# Swaps in a minibinder against a bacterial SlyX homolog

Target, the bacterial protein SlyX homolog: MIAEDILTDLQIRLAFQEDAIATLDRQVHDQQRQIEVLEQRCRLLLDRISELLADPGDSGPEPPPPHY

Starting binder: MSIEEIIRELEEFHRRSLPRLEKHFEVVDALDEVLDEVSEFLSERAEYLEYDDNGVDPEELKDLEDSVREVKARINENKKASERLKEEIEEMR

Predicted structure:
């Protein structure tokens, strides 16, 4: 039947879209994780730069940063 | 799973994923801007350290500049990949 062929075609297309959703969702997550890693690398670089350029005359204790 | 449920899942995915990517781009742009400022700062300090050899290792400063450049390149790669993902999601309708 023509209606049965249309339903079968829709079911095949929907299965492809469900798989595409899962794949794209995983890829979005991977990009977010990569940026989080790069954020941490930036923080480590900033810490290294601060240590390299520290003023020798300013050696007092430093308060911890605020929590957020 | 019914056809209605899959259509609803697709619509929800679009509504959720596009704002997630927009927030992701905001972070990417912010990191790139910070690293531009860091790169300029390091370049200025490199000139001072060549004048004033006061115990700072020029090779370590160069290594920091190279590391900043590498991180900026990886952020740009991530941005381009994320732009392609956004296009694929928008075309999936």
């Amino acid at each position: 039947m023509i209606a049965e062929d249309i339903l079968t075609d829709l079911q095949i297309r929907l299965a492809f879209q469900e798989d595409a959703i899962a794949t794209l969702d995983r890829q979005v997550h991977d990009q977010q994780r990569q940026i989080e890693v790069l954020e941490q690398r930036c923080r480590l670089l900033l810490d290294r730069i601060s240590e390299l350029l520290a003023d020798p005359g300013d050696s007092g204790p430093e308060p911890p940063p605020p929590h957020y | 799973m019914s056809i209605e449920e899959i259509i609803r899942e697709l619509e929800e995915f679009h509504r959720r994923s596009l704002p997630r990517l927009e927030k992701h781009f905001e972070v990417v742009d912010a990191l790139d801007e910070v690293l531009d400022e860091v790169s300029e700062f390091l370049s200025e300090r490199a000139e001072y350290l060549e004048y004033d050899d006061n115990g700072v290792d020029p090779e370590e400063l160069k290594d920091l500049e190279d590391s900043v450049r590498e991180v900026k390149a990886r952020i740009n790669e991530n941005k381009k990949a994320s732009e392609r993902l956004k296009e694929e999601i928008e075309e999936m309708r």

All structures and outcomes here were predicted computationally, and none has been tested at the bench.

## Mutant 1: p.Val27Lys

The binder swap p.Val27Lys ranked higher than the starting design. In the first helix, Val27 had rested against target Ile35. Lys27 kept that contact and added a salt bridge to target Glu39, suggesting that its hydrocarbon stem and charged tip suited this mixed surface. This mutant became the reference.

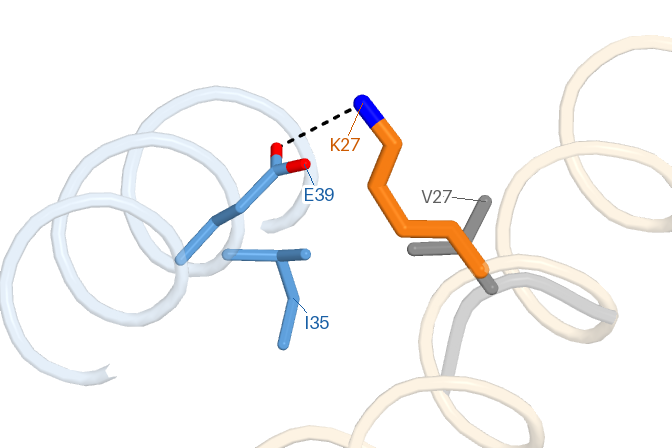
The swap p.Val27Lys, with the old side chain gray, the new one orange, and target Ile35 and Glu39 blue. These views use one predicted model apiece and draw its polar contacts as dashes; the text goes by what most predictions agree on, which may be fewer bonds.

## Mutant 2: p.Arg20Lys and p.Arg74Tyr

Predicted affinity decreased with p.Arg20Lys and p.Arg74Tyr. Binder Arg20 had formed a salt bridge with target Asp25 and a hydrogen bond with Gln32, whereas Lys20 only grazed target Ile21. In the second helix, position 74 moved from target Leu38 to Gln31. The binder sat differently, and neither swap could be blamed alone.

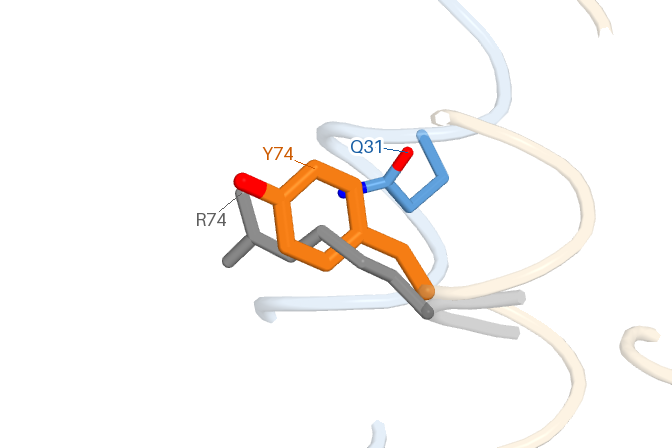
The swap p.Arg74Tyr beside target Gln31.

## Mutant 3: p.Leu42Val and p.Arg45Met

Together, p.Leu42Val and p.Arg45Met ranked lower than the reference. Binder Leu42 had lain against target Ile49; in an altered pose, the shorter Val42 just brushed Cys42. Binder Met45 met target Leu45 and Ile49 where arginine had skimmed Leu53, but these hydrophobic contacts apparently did not compensate.

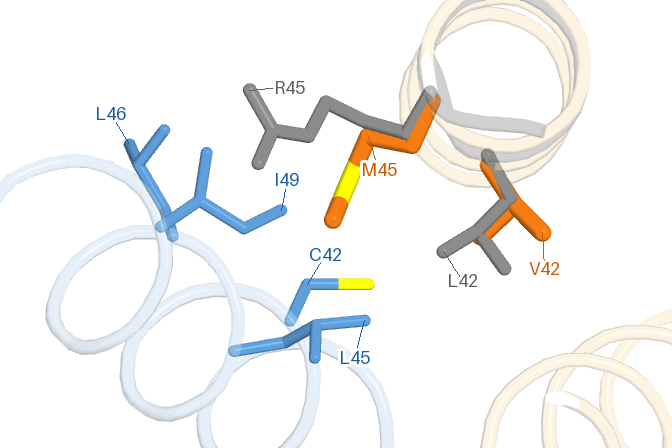
The swaps p.Leu42Val and p.Arg45Met with target Cys42, Leu45, Leu46 and Ile49.

## Mutant 4: p.Arg74Lys

The predicted effect of p.Arg74Lys was negative. Binder Arg74 had touched target Leu38, close to the like-charged Arg41. Lys74 instead met target Gln31, with a backbone hydrogen bond, in a changed pose. The contacts did not explain why a swap preserving charge moved the binder.

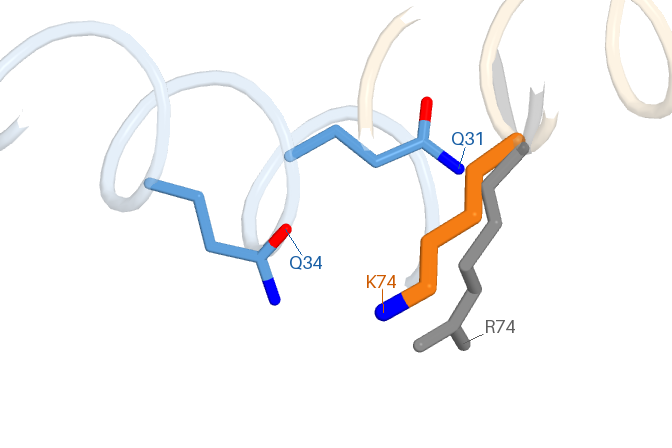
The swap p.Arg74Lys near target Gln31 and Gln34.

## Mutant 5: p.Glu37Gln and p.Glu60Lys

The pair p.Glu37Gln and p.Glu60Lys was predicted to be tolerated, leaving the reference unchanged. Binder position 37 had no lasting target contact before or after. Position 60 lost its contact with target Leu52, apparently at little cost.

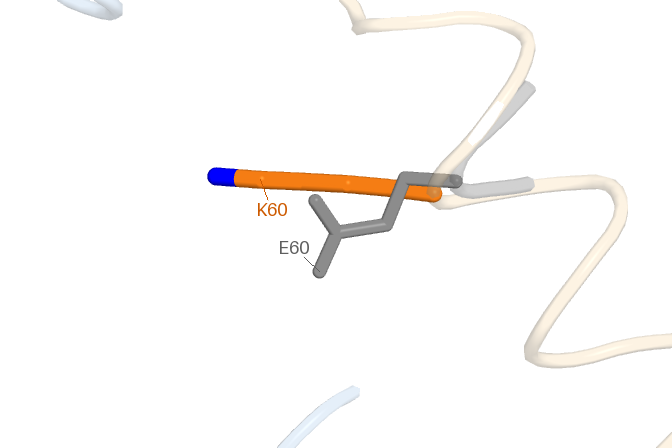
The swap p.Glu60Lys, with no target residue near enough to draw.

## Mutant 6: p.Phe13Lys and p.Ile75Phe

Combining p.Phe13Lys with p.Ile75Phe was predicted to be severely damaging. Binder Phe13 had covered target Ile21, Leu24 and Asp25, while binder Ile75 had met target Leu38. The mutant could not be placed reliably, so its contacts were unknown. Crowding by the larger ring at 75 was one possible cause.

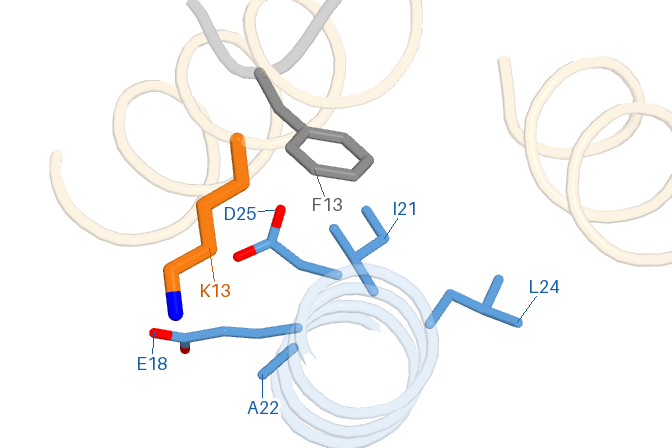
The swap p.Phe13Lys with target residues including Ile21, Leu24 and Asp25.

## Mutant 7: p.Glu70Trp

Predicted affinity hardly changed with p.Glu70Trp, which was not kept. Binder Glu70 had formed a salt bridge with target Arg41, and Trp70 leaned against that residue instead. Binder Arg74 also no longer lay near that positive charge, so gains and losses may have balanced.

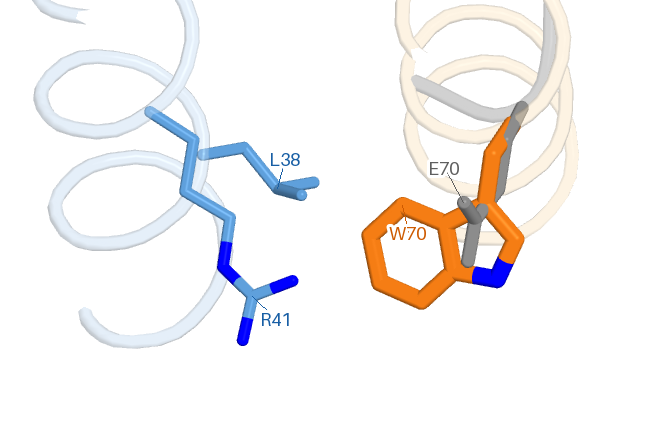
The swap p.Glu70Trp beside target Leu38 and Arg41.

## Mutant 8: p.Val71Phe and p.Asn78His

The mutant carrying p.Val71Phe and p.Asn78His ranked far lower. Binder Val71 had touched target Arg41, and binder Asn78 had hydrogen-bonded to target Gln31 and Gln34 while contacting Ile35. No dependable pose emerged afterwards. Either ring might have disrupted the fit of the second helix.

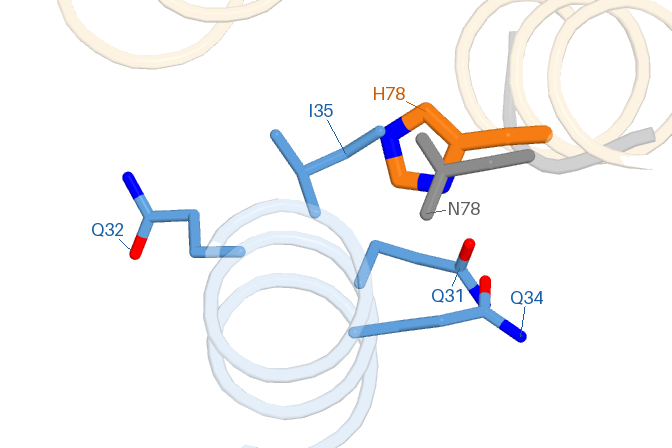
The swap p.Asn78His, overlaid on the earlier pose, with target Gln31, Gln32, Gln34 and Ile35.

## Mutant 9: p.Leu31His

With p.Leu31His, predicted affinity decreased. Binder Leu31 had sat against target Glu39. In a different pose, His31 contacted target Gln31, Gln32 and Ile35 and hydrogen-bonded to Gln32. A polar ring probably suited the original site less well than leucine.

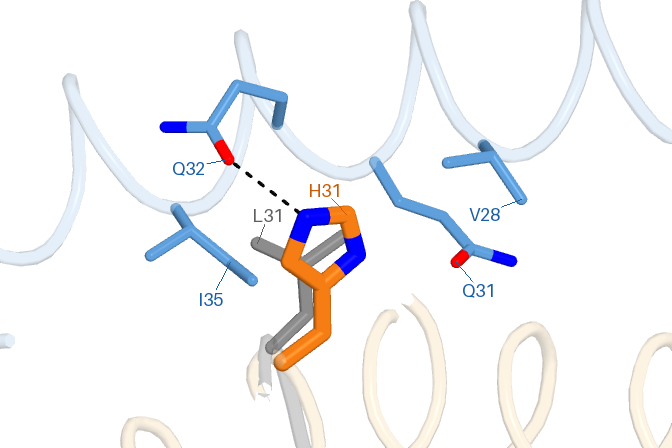
The swap p.Leu31His among target Val28, Gln31, Gln32 and Ile35.

## Mutant 10: p.Leu10Phe

The predicted effect of p.Leu10Phe was neutral. Binder Leu10 had only skimmed target Gln17 and Ile21, while Phe10 settled against Ile21. Closer contact alone brought no evident advantage, and the reference stayed.

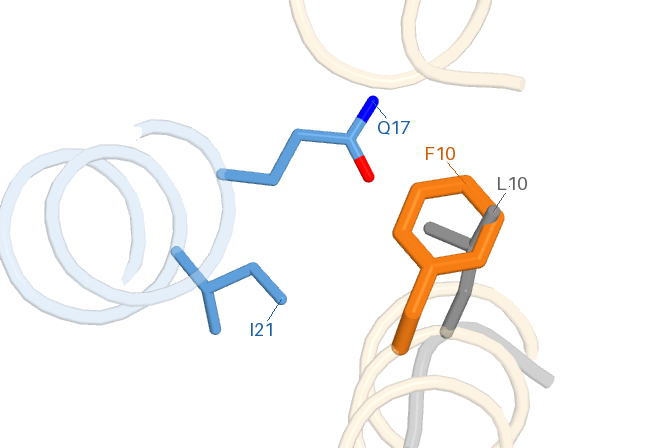
The swap p.Leu10Phe near target Gln17 and Ile21.

## Mutant 11: p.Ile6Arg and p.Asn54Asp

The swaps p.Ile6Arg and p.Asn54Asp were predicted to be advantageous together, and both entered the reference. Binder Arg6 kept isoleucine's contact with target Leu14 and added a salt bridge to Glu18, whose like-charge approach to binder Glu9 disappeared. Binder Ile3 and Leu10 also gained contacts. Loop position 54 had no persistent target partner either way, making Arg6 the likelier, though unproven, contributor.

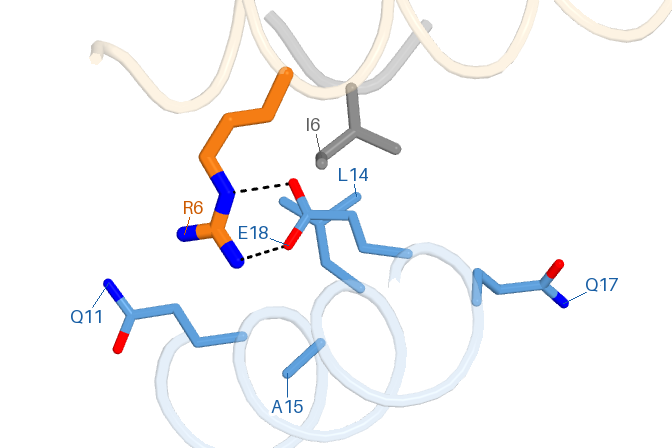
The swap p.Ile6Arg with target residues including Leu14 and Glu18.

## Mutant 12: p.Ser17Ile and p.Leu85Arg

With p.Ser17Ile and p.Leu85Arg, predicted affinity decreased sharply. Binder Ile17 reached target Val28, where serine had lacked a stable contact. Binder Arg85 retained leucine's contacts with target Gln27 and Val28, adding Leu24 and a hydrogen bond to Gln27. These gains did not explain the drop, although placing a charge among hydrophobic residues may have been costly.

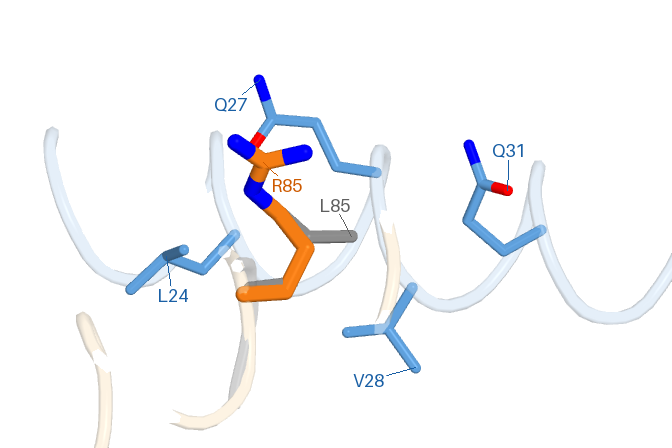
The swap p.Leu85Arg beside target Leu24, Gln27, Val28 and Gln31.

## Mutant 13: p.His24Asn and p.Ile75Val

The combination of p.His24Asn and p.Ile75Val ranked about level with the reference and was not kept. Binder position 24 lost target Gln31 and Gln32 but held Ile35, while Val75 still met target Leu38. New contacts from binder Phe13 to target Leu24, and binder Leu31 to target Leu38, may have offset the loss.

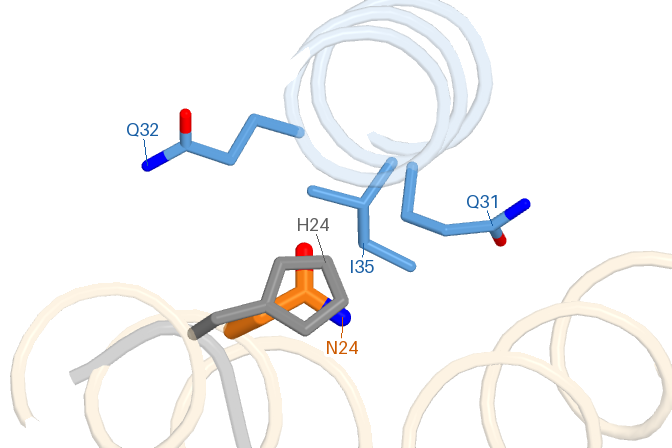
The swap p.His24Asn with target Gln31, Gln32 and Ile35.

## Mutant 14: p.Phe13Lys and p.Arg74Gly

Pairing p.Phe13Lys with p.Arg74Gly was predicted to be tolerated, and the reference stood. Binder position 13 lost target Asp25 and scarcely reached Ile21, while Gly74 only brushed target Leu38. Removing a positive charge near target Arg41 may have compensated, as may a new salt bridge from binder Asp63 to target Arg48. This cast suspicion on p.Ile75Phe in mutant 6, though the backgrounds differed.

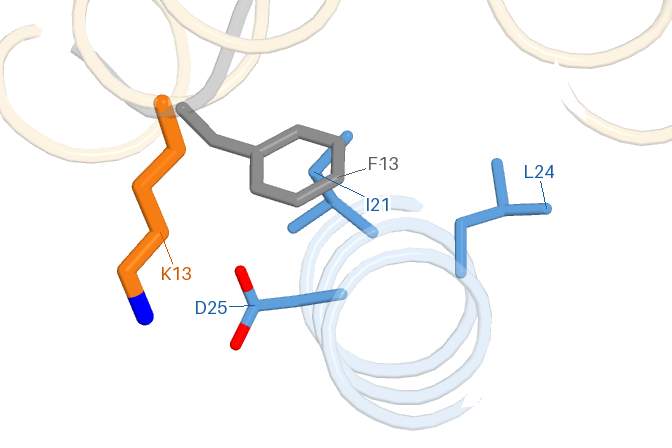
The swap p.Phe13Lys near target Ile21, Leu24 and Asp25.

## Mutant 15: p.Leu10Ile and p.Ile75Val

For p.Leu10Ile with p.Ile75Val, the predicted effect was positive, and both were carried forward. Binder position 10 kept target Glu18 and Ile21 but released Gln17, and position 75 stayed against target Leu38. Elsewhere, binder Leu31 gained target Leu38 and binder Met92 gained target Ala20, while binder Ile3 and Arg20 lost some packing. Subtle repacking was a plausible cause, but neither swap was tested alone.

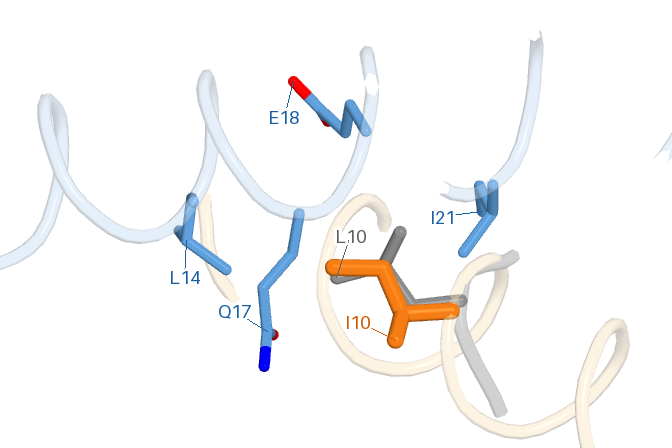
The swap p.Leu10Ile among target Leu14, Gln17, Glu18 and Ile21.

## Mutant 16: p.Val71Ile

The swap p.Val71Ile left predicted affinity about the same and was not retained. Both side chains touched target Leu38 and Arg41, while contact with target Leu45 passed from binder Ser67 to Val68. The extra carbon seemed to fit without helping.

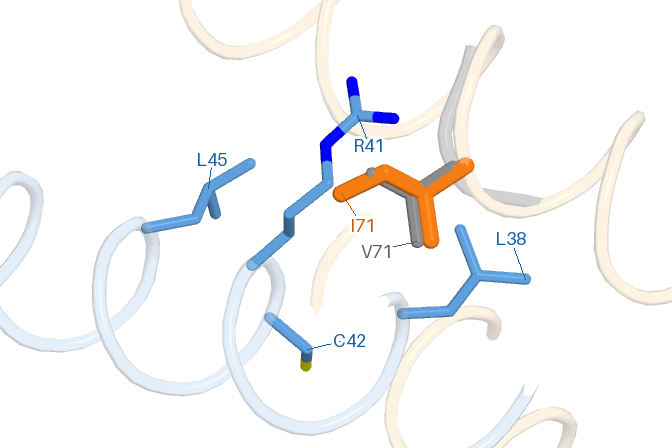
The swap p.Val71Ile with target Leu38, Arg41, Cys42 and Leu45.

## Mutant 17: p.Asn78Gln

On its own, p.Asn78Gln was predicted to be damaging. Binder Gln78 lay against target Ile35 and Leu38, losing asparagine's hydrogen bonds to Gln31 and Gln34. The salt bridge from binder Lys27 to target Glu39 also disappeared. The longer side chain probably carried the same amide past its partners.

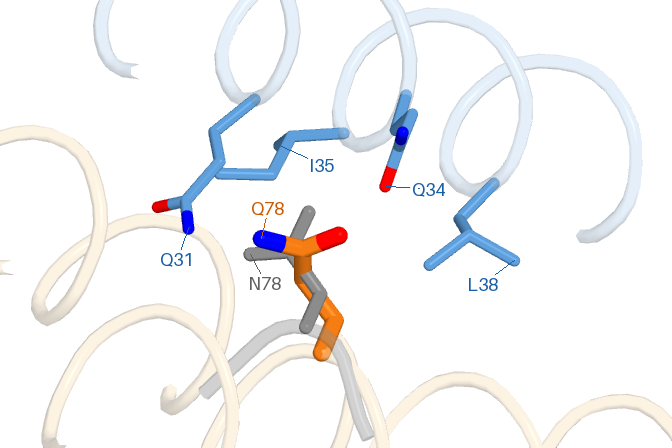
The swap p.Asn78Gln beside target Gln31, Gln34, Ile35 and Leu38.

## Mutant 18: p.Ser17Ile

Alone, p.Ser17Ile ranked about the same as the reference, which remained in place. Unlike serine, binder Ile17 again contacted target Val28. Its tolerance pointed to p.Leu85Arg as the likely problem in mutant 12, although the reference had since changed.

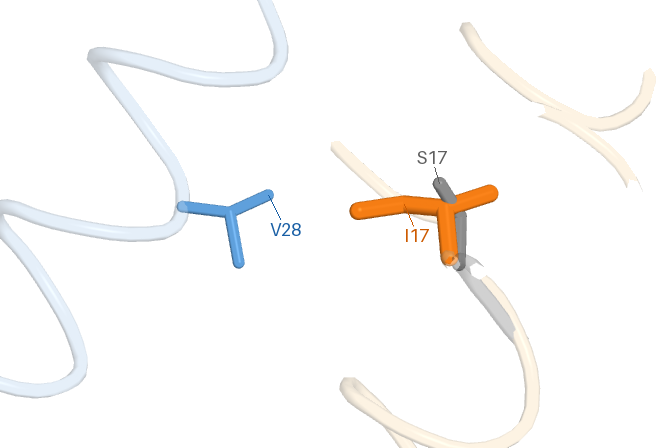
The swap p.Ser17Ile next to target Val28.

## The final design

Mutant 15 was the best overall and ranked far higher than the start. It carried p.Ile6Arg, p.Leu10Ile, p.Val27Lys, p.Asn54Asp and p.Ile75Val, and its interface was predicted with confidence.

Final binder: MSIEERIREIEEFHRRSLPRLEKHFEKVDALDEVLDEVSEFLSERAEYLEYDDDGVDPEELKDLEDSVREVKARVNENKKASERLKEEIEEMR

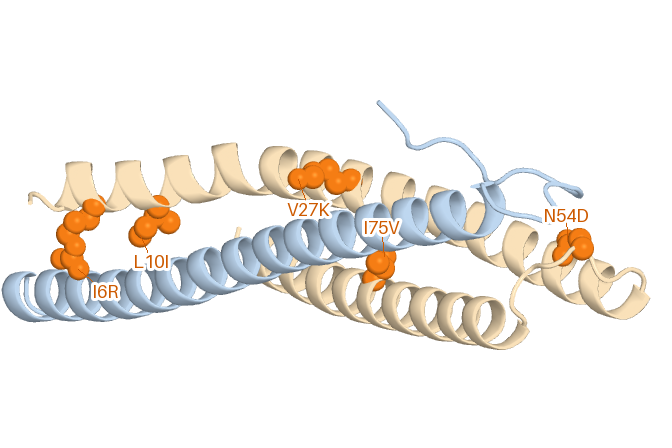
The final complex, with the target pale blue, the binder pale orange and the changed side chains as orange spheres.

The predictions favored a hydrophobic seam along the target helix. Binder Ile10 and Phe13 covered target Ile21, binder Leu21 and Leu85 met target Val28, binder Leu31, Val71 and Val75 surrounded target Leu38, and binder Leu42 and Leu64 met target Ile49. Aliphatic side chains were favored at most of these positions, although 10 tolerated phenylalanine and 13 accepted lysine in one pairing.

Beside that seam, the predictions favored long, positive side chains facing the target's acids: binder Arg6 at Glu18, Arg16 and Arg20 at Asp25, and Lys27 at Glu39. Binder position 78 was best served by asparagine, whose short amide matched target Gln31 and Gln34.

They disfavored histidine at binder position 31, lysine at 74 and glutamine at 78. With less certainty, because the swaps came in pairs, they also argued against arginine at 85 and rings at 71, 75 or 78.